The target is a carboxypeptidase-like regulatory domain-containing protein from Hymenobacter, possibly a single domain of it.

Target sequence: MSPSMSQMNTFLLLLALVLSLGTAHGQPTRILTGRLLDDRLEVVPRANIYARDTILIGTTDLEGYFKLDVPVTTTTLHFTAIGYEVTTLKLSRECVNLEVLLLLASTHDFMSVRRVNRQEFKRFKHLPQLYQQAYEKGLFKSRAPCASPFFTNWVPRPANR

Starting nanobody, numbered sequentially along the chain: EVQLVESGGGLVQPGGSLRLSCAASDYNFNIYIAGWYRQAPGKGREFVAAIKFPDRTLYADSVKGRFTISRDNSKNTVYLQMNSLRAEDTAVYYCAAPPPGSTTFDYWGQGTQVTVSS

In silico complex, binder last:
């Protein structure tokens, strides 16, 4: 039985479909795991984890743990919870266990802008001591994070240089 | 590409009110910082107000109690409610934001004119 032109077109369409599905499933991803604590070393449950701008990719559990499956091209994560400042991490390819601290948010109603930035930078500079304490208490597995958090001023200097 | 678009400027009498809006594309006001700056004729740009997650705000002393910064996450829009306007509030108002992890405000809108005259 010789295949008809219609049968050959159907076979080619099915073959193209199979190839398209195969390529779509080939995008490389990686697993990131970790734990989120606050600056009192208490767990932060049900925190939201974003990639890029607004893409929610996970949450923390009741003990502050998370597991994320992300494209290998993911470079930045944001950790958010009500009552806390956002912590933003820059990822590296080698860093797969993310141990993260959130800082409690504070009010600034009676402080100058310079004093606000200085107070927040001082808290950021205290992070290494908090990581050491979390490690000593068995809450974190490492003394220092493998993914570096950013510090951002409330009122950065103008881009005038 | 990040774009910030201001609107809501105009002419108003002293004691009046205006509400400025800044809509963003490719920048998430919900989890980043945004600010308002202004520039009066013959003067440099000055800070007015900033907002960051979860809704923490900071104001210049000259506008505290009169201006309120806020945001609408569903519209990715930041607002500046300006009440009890004075002649010295006359300026071009700019929406601005830094890239995440930057100490500079590299993203700026085109500005919206606010004129307060008797």
């Amino acid at each position: 039985m010789s295949p008809s032109m219609s049968q050959m077109n159907t076979f080619l369409l099915l073959l193209a479909l199979v190839l398209s599905l195969g390529t779509a499933h080939g995008q490389p991803t990686r697993i990131l795991t970790g734990r989120l604590l606050d600056d009192r070393l208490e767990v932060v449950p049900r925190a939201n984890i974003y990639a890029r701008d607004t893409i929610l990719i996970g949450t923390t559990d009741l003990e502050g743990y998370f597991k994320l499956d992300v494209p290998v091209t993911t470079t930045t994560l944001h950790f958010t919870a009500i009552g806390y400042e956002v912590t933003t991490l820059k990822l590296s390819r080698e860093c797969v266990n993310l141990e993260v601290l959130l800082l409690l948010a504070s009010t600034h109603d009676f402080m100058s802008v310079r004093r606000v930035n200085r107070q927040e930078f001082k808290r950021f500079k205290h992070l290494p001591q908090l990581y050491q304490q979390a490690y000593e208490k068995g809450l974190f597995k490492s003394r220092a994070p493998c993914a570096s958090p950013f510090f951002t001023n409330w009122v950065p200097r103008p881009a005038n240089r | 590409e990040v774009q910030l678009v201001e609107s809501g400027g105009g002419l108003v009498q002293p004691g009046g009110s205006l509400r400025l809006s800044c809509a963003a594309s490719d920048y998430n006001f919900n989890i980043y910082i945004a600010g308002w700056y202004r520039q009066a004729p013959g003067k440099g740009r000055e800070f007015v107000a900033a907002i960051k997650f979860p809704d923490r705000t900071l104001y210049a002393d000259s506008v505290k109690g009169r201006f309120t910064i806020s945001r609408d996450n569903s519209k990715n829009t930041v607002y500046l409610q300006m009440n009890s306007l004075r002649a010295e509030d006359t300026a071009v108002y700019y929406c601005a934001a830094p890239p995440p992890g930057s100490t500079t405000f590299d993203y700026w809108g085109q500005g919206t004119q606010v004129t307060v005259s008797s």

All structures and outcomes here are computed predictions, and none has been measured.

The first step, K52→M/T103→Q, ranks lower than the starting design. In the parent sequence, K52 of CDR2 forms a salt bridge with target E120 and lies against target W154, while T103 of CDR3 only grazes the target. The variant has no reliable pose. Losing the lysine's charge is a plausible cause, but the two substitutions are not tested separately, and both are dropped.

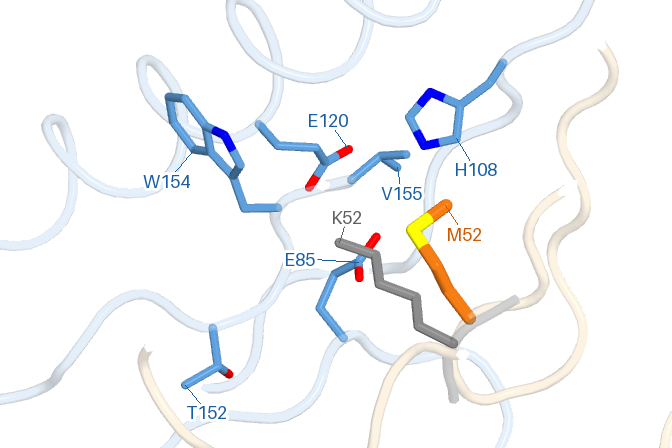
K52→M near target E120 and W154, with the old side chain in gray, the new one in orange and target residues in blue. The close-ups each come from a single predicted structure, whose polar contacts are dashed; the discussion ignores those that don't recur across predictions.

G101→S in CDR3 leaves predicted affinity about the same. Glycine and serine both just brush target F150, so the added hydroxyl finds no partner here. The parent sequence stays.

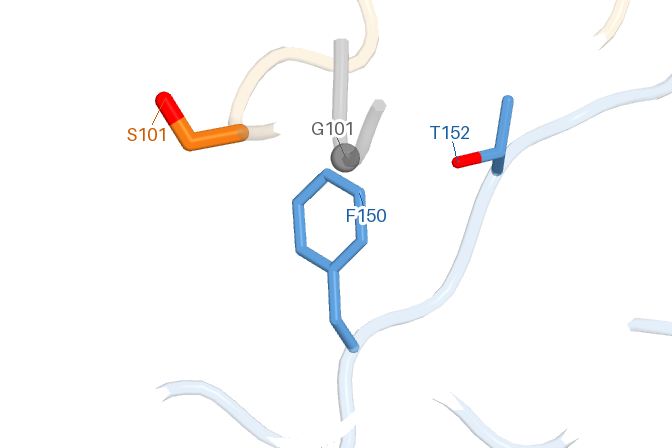
G101→S with target F150 and T152.

With L58→M in CDR2, the ranking holds level. Leucine rests on a hydrophobic patch of target V113, V116 and W154. The longer methionine covers the same patch and also reaches target H108, to no apparent benefit, so leucine remains.

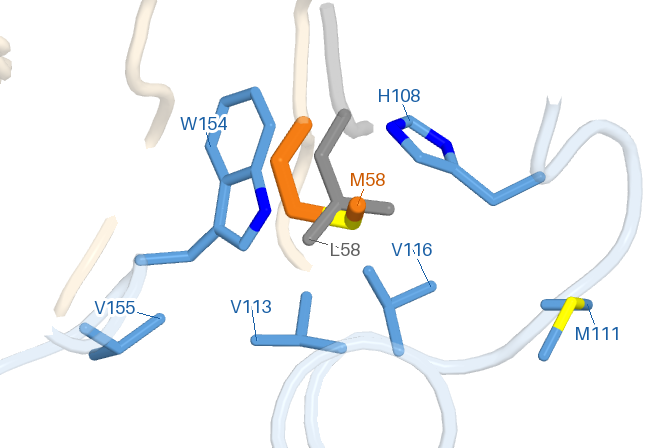
L58→M with target H108, V113, V116 and W154.

F105→Y in CDR3 performs on a par with the parent sequence in silico. The ring still sits on target P156, and its new hydroxyl hydrogen-bonds to the backbone of target W154. Binder T104 loses contact with target A159, which may offset that gain. The substitution is not kept.

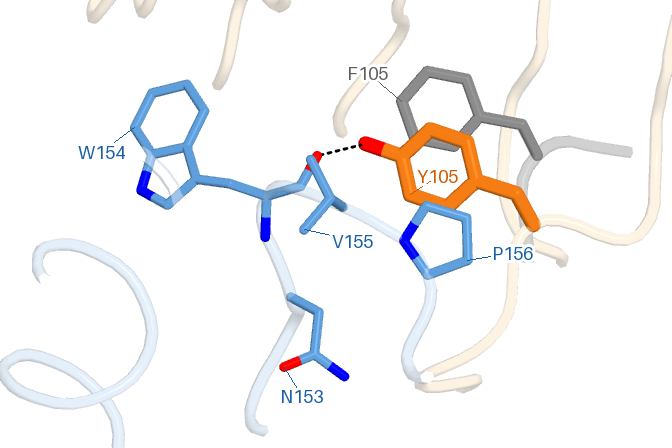
F105→Y with target W154, V155 and P156.

S102→G, also in CDR3, makes no real difference to predicted affinity. Serine skims target T152, and glycine skims T152 and F150. Although binder Y37 gains contact with target P158, the parent sequence is retained.

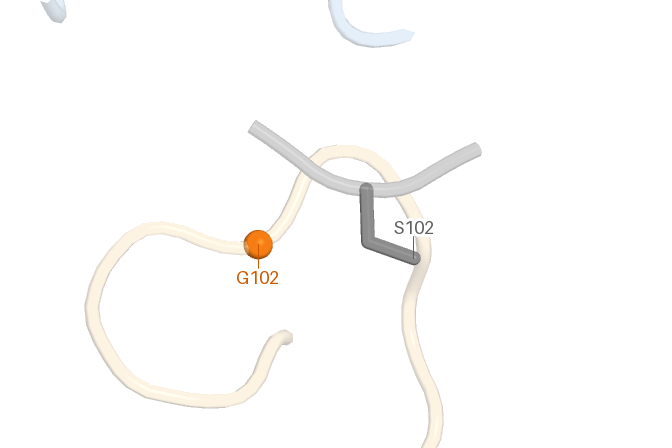
S102→G, with the old binder overlaid on the new pose and no target residue close enough to draw.

Predicted affinity increases with Y27→R in CDR1. Tyrosine makes only glancing contact with target D53, and arginine has no stable partner, but the pose shifts. Binder Y32, Y37 and F53 gain contacts with target D53, P156 and T54, respectively. Meanwhile, binder F53 leaves target T80 and V86, and binder R56 loses its salt bridge to target E120. No direct contact explains the gain, which may come from the repositioning. R27 joins the parent sequence.

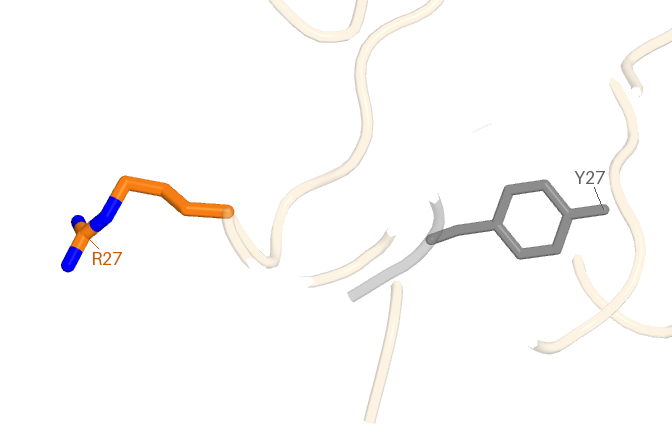
Y27→R, with the old binder overlaid on the new pose and no target residue close enough to draw.

N30→R in CDR1 ranks alongside this new parent sequence. Arginine lies against target D53, which asparagine hardly reaches, but the opposite charges form no salt bridge. N30 stays.

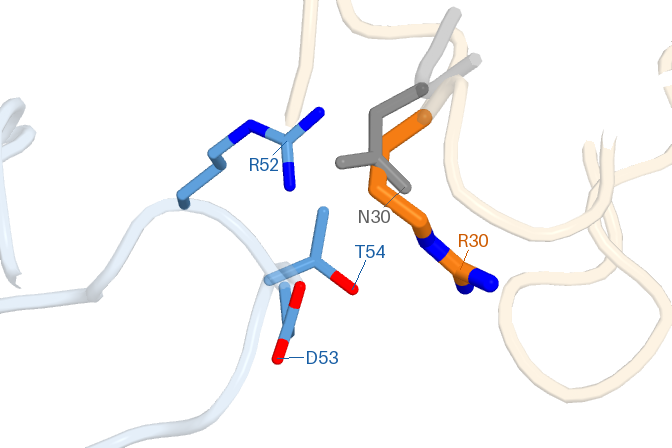
N30→R with target R52, D53 and T54.

P98→R in CDR3 outperforms the parent sequence in silico. Proline has no lasting target contact, whereas arginine hydrogen-bonds to target T152 and the backbone of target N153. Its reach and multiple donors probably suit this loop's exposed polar groups. The pose also moves: binder D26 and N28 gain hydrogen bonds to target T54, and binder I31 meets target Y50. Binder Y32 gives up packing on target D53 and H78, as does binder I33 on target W154. R98 is carried forward.

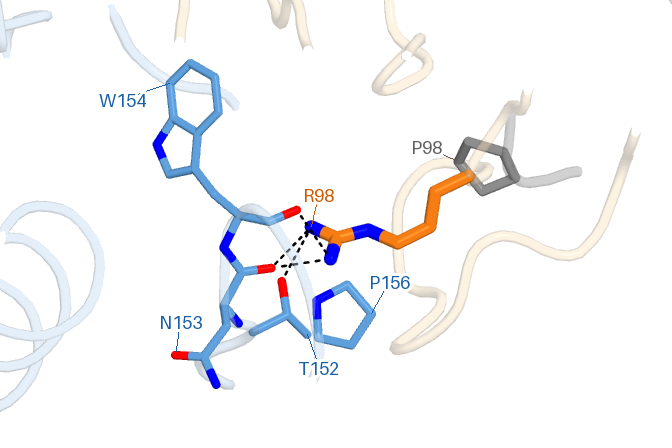
P98→R with target T152, N153, W154 and P156, the old binder overlaid on the new pose.

Predicted affinity decreases with R56→Y in CDR2. Arginine forms a salt bridge with target E85, hydrogen-bonds to target H108 and the S106 backbone, and packs against target A105, S106 and W154. Tyrosine keeps only the packing on A105 and S106, and binder P54 loses target G83. A neutral ring seems a poor match for this acidic site, and the substitution is discarded.

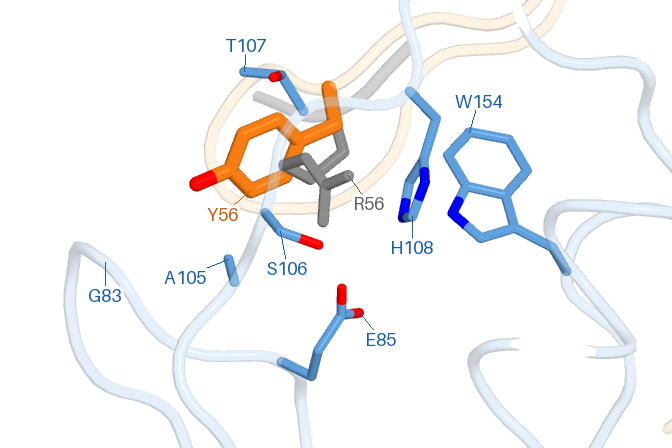
R56→Y with target E85, A105, S106, H108 and W154.

At the same position, R56→K leaves the ranking essentially unchanged. Lysine lacks arginine's hydrogen bonds, but it forms salt bridges with target E85 and E120 and still lies on target W154. Together with the tyrosine result, this suggests that positive charge on a flexible chain matters more than the particular hydrogen bonds. The parent sequence keeps R56.

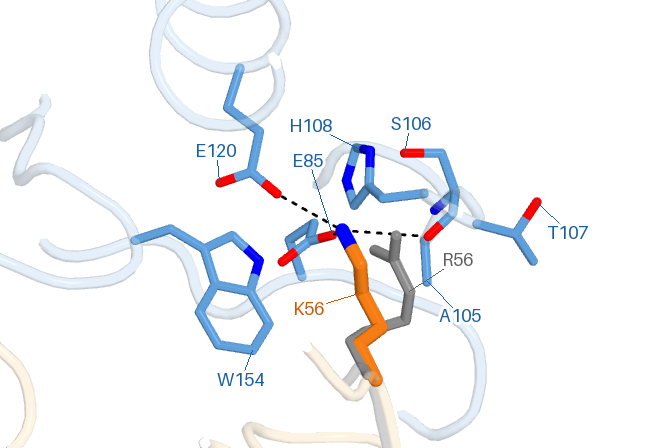
R56→K with target E85, H108, E120 and W154.

P54→M in CDR2 is neutral in silico. Proline touches target G83 and A105, and methionine trades A105 for target I82. The exchange appears even, and proline stays.

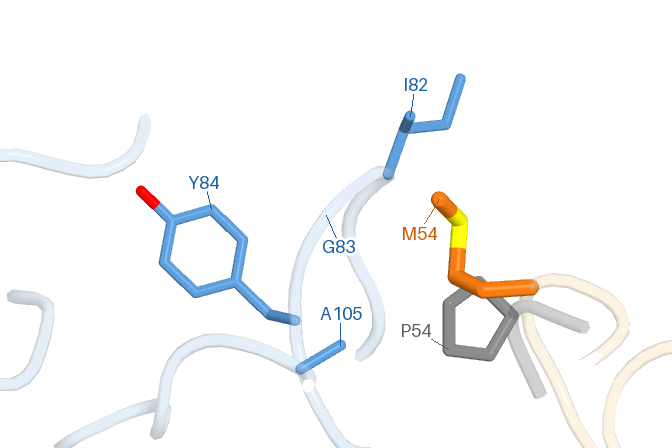
P54→M with target I82, G83 and A105.

F53→I in CDR2 underperforms in silico. In the parent sequence, the phenyl ring spans target T80, A81 and V86, while isoleucine makes only marginal contacts in that area. Both are hydrophobic, so the site probably needs the ring's breadth and reach. F53 is retained.

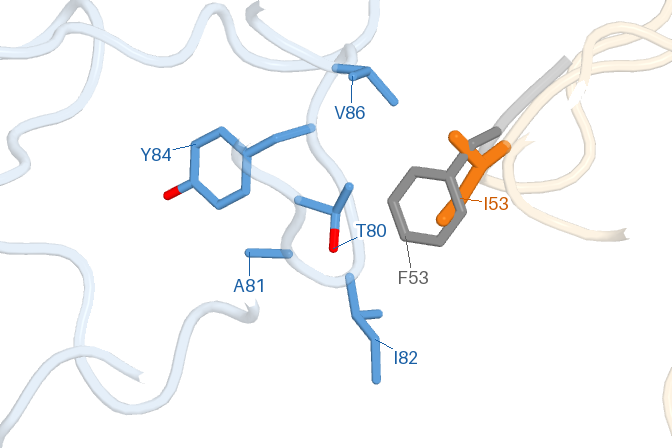
F53→I with target T80, A81, Y84 and V86.

R56→K/G101→S ranks higher than the parent sequence. Lysine gives up arginine's hydrogen bond to target H108 but bridges both target E85 and E120, despite the nearby positive charge of target R123. It keeps the S106 backbone bond and the packing on A105 and W154. Serine hydrogen-bonds to target D53, where glycine only grazed target H78, T88 and F150. Binder P54 and P100 gain target Y84 and V86, respectively, while binder D26 and I31 lose contacts with target T54. Each substitution was neutral alone, though G101→S was tried on an earlier parent sequence, so the gain may reflect the pairing or the altered pose. Both are carried forward.

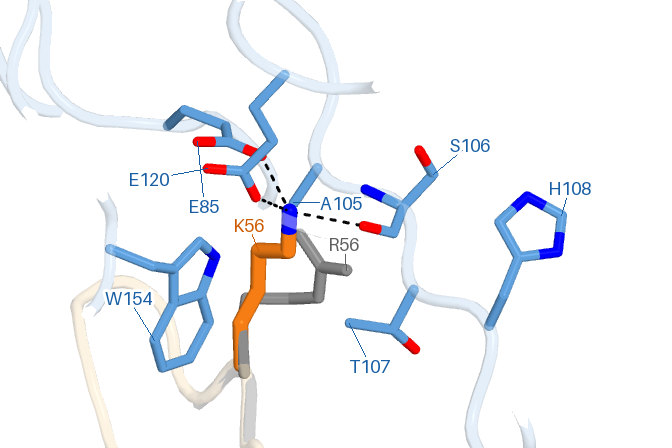
R56→K with target E85, S106, H108, E120 and W154.

L58→V increases predicted affinity. Valine touches the same target residues as leucine, V113, V116 and W154, and binder K52 loses a salt bridge to target E85, so the contacts do not explain the improvement. Since the longer methionine was neutral earlier, a compact side chain may simply seat better on this patch. V58 enters the parent sequence.

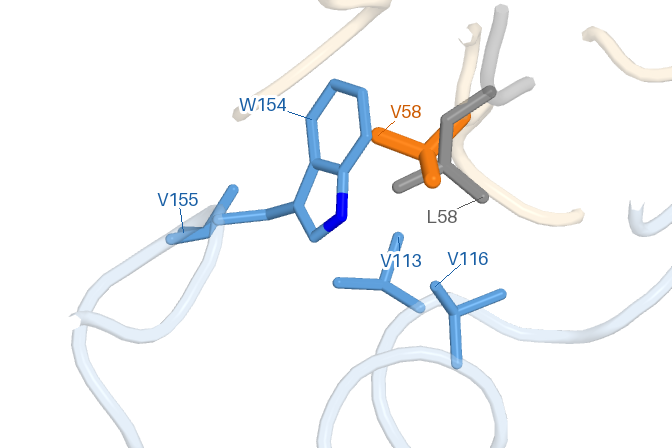
L58→V with target V113, V116, W154 and V155.

F53→Y/P54→H ranks far lower. Tyrosine preserves the ring's contacts with target T80, A81 and V86. Histidine replaces proline's packing on target G83, Y84 and A105 with packing on A81 and I82 and hydrogen bonds to the backbone of A81, I82 and G83. Binder D26 and Y37 also gain contacts, but two salt bridges disappear: binder K52 to target E120, and binder K56 to target E85. The new hydrogen bonds may come at the cost of these more valuable charge pairs. Neither substitution can be blamed individually, and neither is kept.

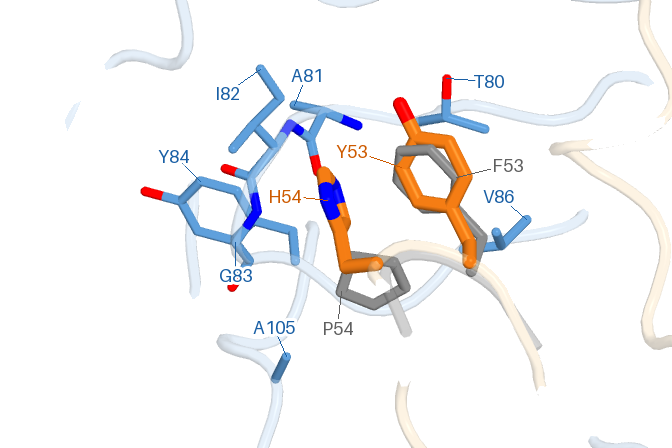
F53→Y/P54→H with target T80, A81, I82, G83 and V86.

S102→P lowers predicted affinity. Proline packs against target T76, K90 and F150, where serine only skimmed F150 and T152, and binder D26, I33 and Y37 add contacts too. However, binder R98 loses its hydrogen bonds to target T152 and the W154 backbone, and binder P99 leaves target D53. Given that glycine was tolerated here, proline's rigidity may bend CDR3 away from those partners. The parent sequence stands.

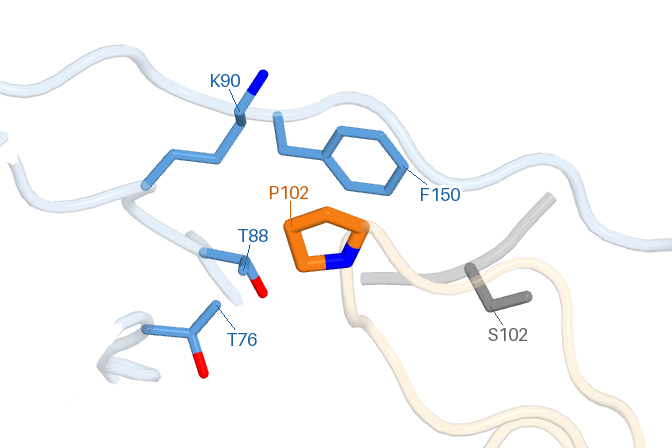
S102→P with target T76, T88, K90 and F150, the old binder overlaid on the new pose.

The best design overall carries Y27→R/R56→K/L58→V/P98→R/G101→S. It ranks far higher than the start, and its interface is predicted with confidence.

Final sequence: EVQLVESGGGLVQPGGSLRLSCAASDRNFNIYIAGWYRQAPGKGREFVAAIKFPDKTVYADSVKGRFTISRDNSKNTVYLQMNSLRAEDTAVYYCAARPPSSTTFDYWGQGTQVTVSS

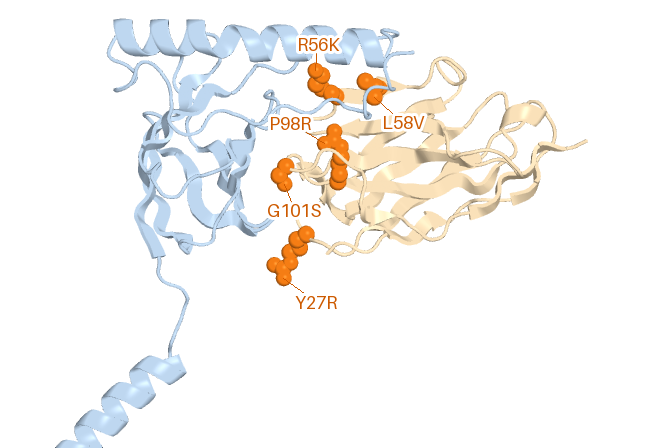
The final complex, with the target in pale blue, the binder in pale orange and the changed side chains as orange spheres.

The predictions favor a binder whose CDR2 combines positive charge with close hydrophobic packing. Binder K52 pairs with target E120, binder K56 pairs with target E85 and E120, and both lie on target W154. Position 56 accepts lysine or arginine. A broad aromatic ring at binder position 53 suits target T80, A81 and V86, and a compact valine at 58 suits target V113, V116 and W154, beside framework F47 on target V113 and V155.

In CDR3, the predictions favor a long hydrogen-bond donor at 98, where arginine engages target T152 and the backbone of N153 and W154. Binder S101 is best treated as context dependent, since in the final model it contacts target T76 and K90 rather than D53. CDR1 covers target Y50, T54 and H78, and R27 is favored without an evident partner.

The changes to avoid are those that remove CDR2's positive charges, replace the ring at 53 with a smaller aliphatic group, or put proline at 102. Added contacts are predicted to be a poor trade when they cost the salt bridges to target E85 and E120 or the hydrogen bonds of binder R98.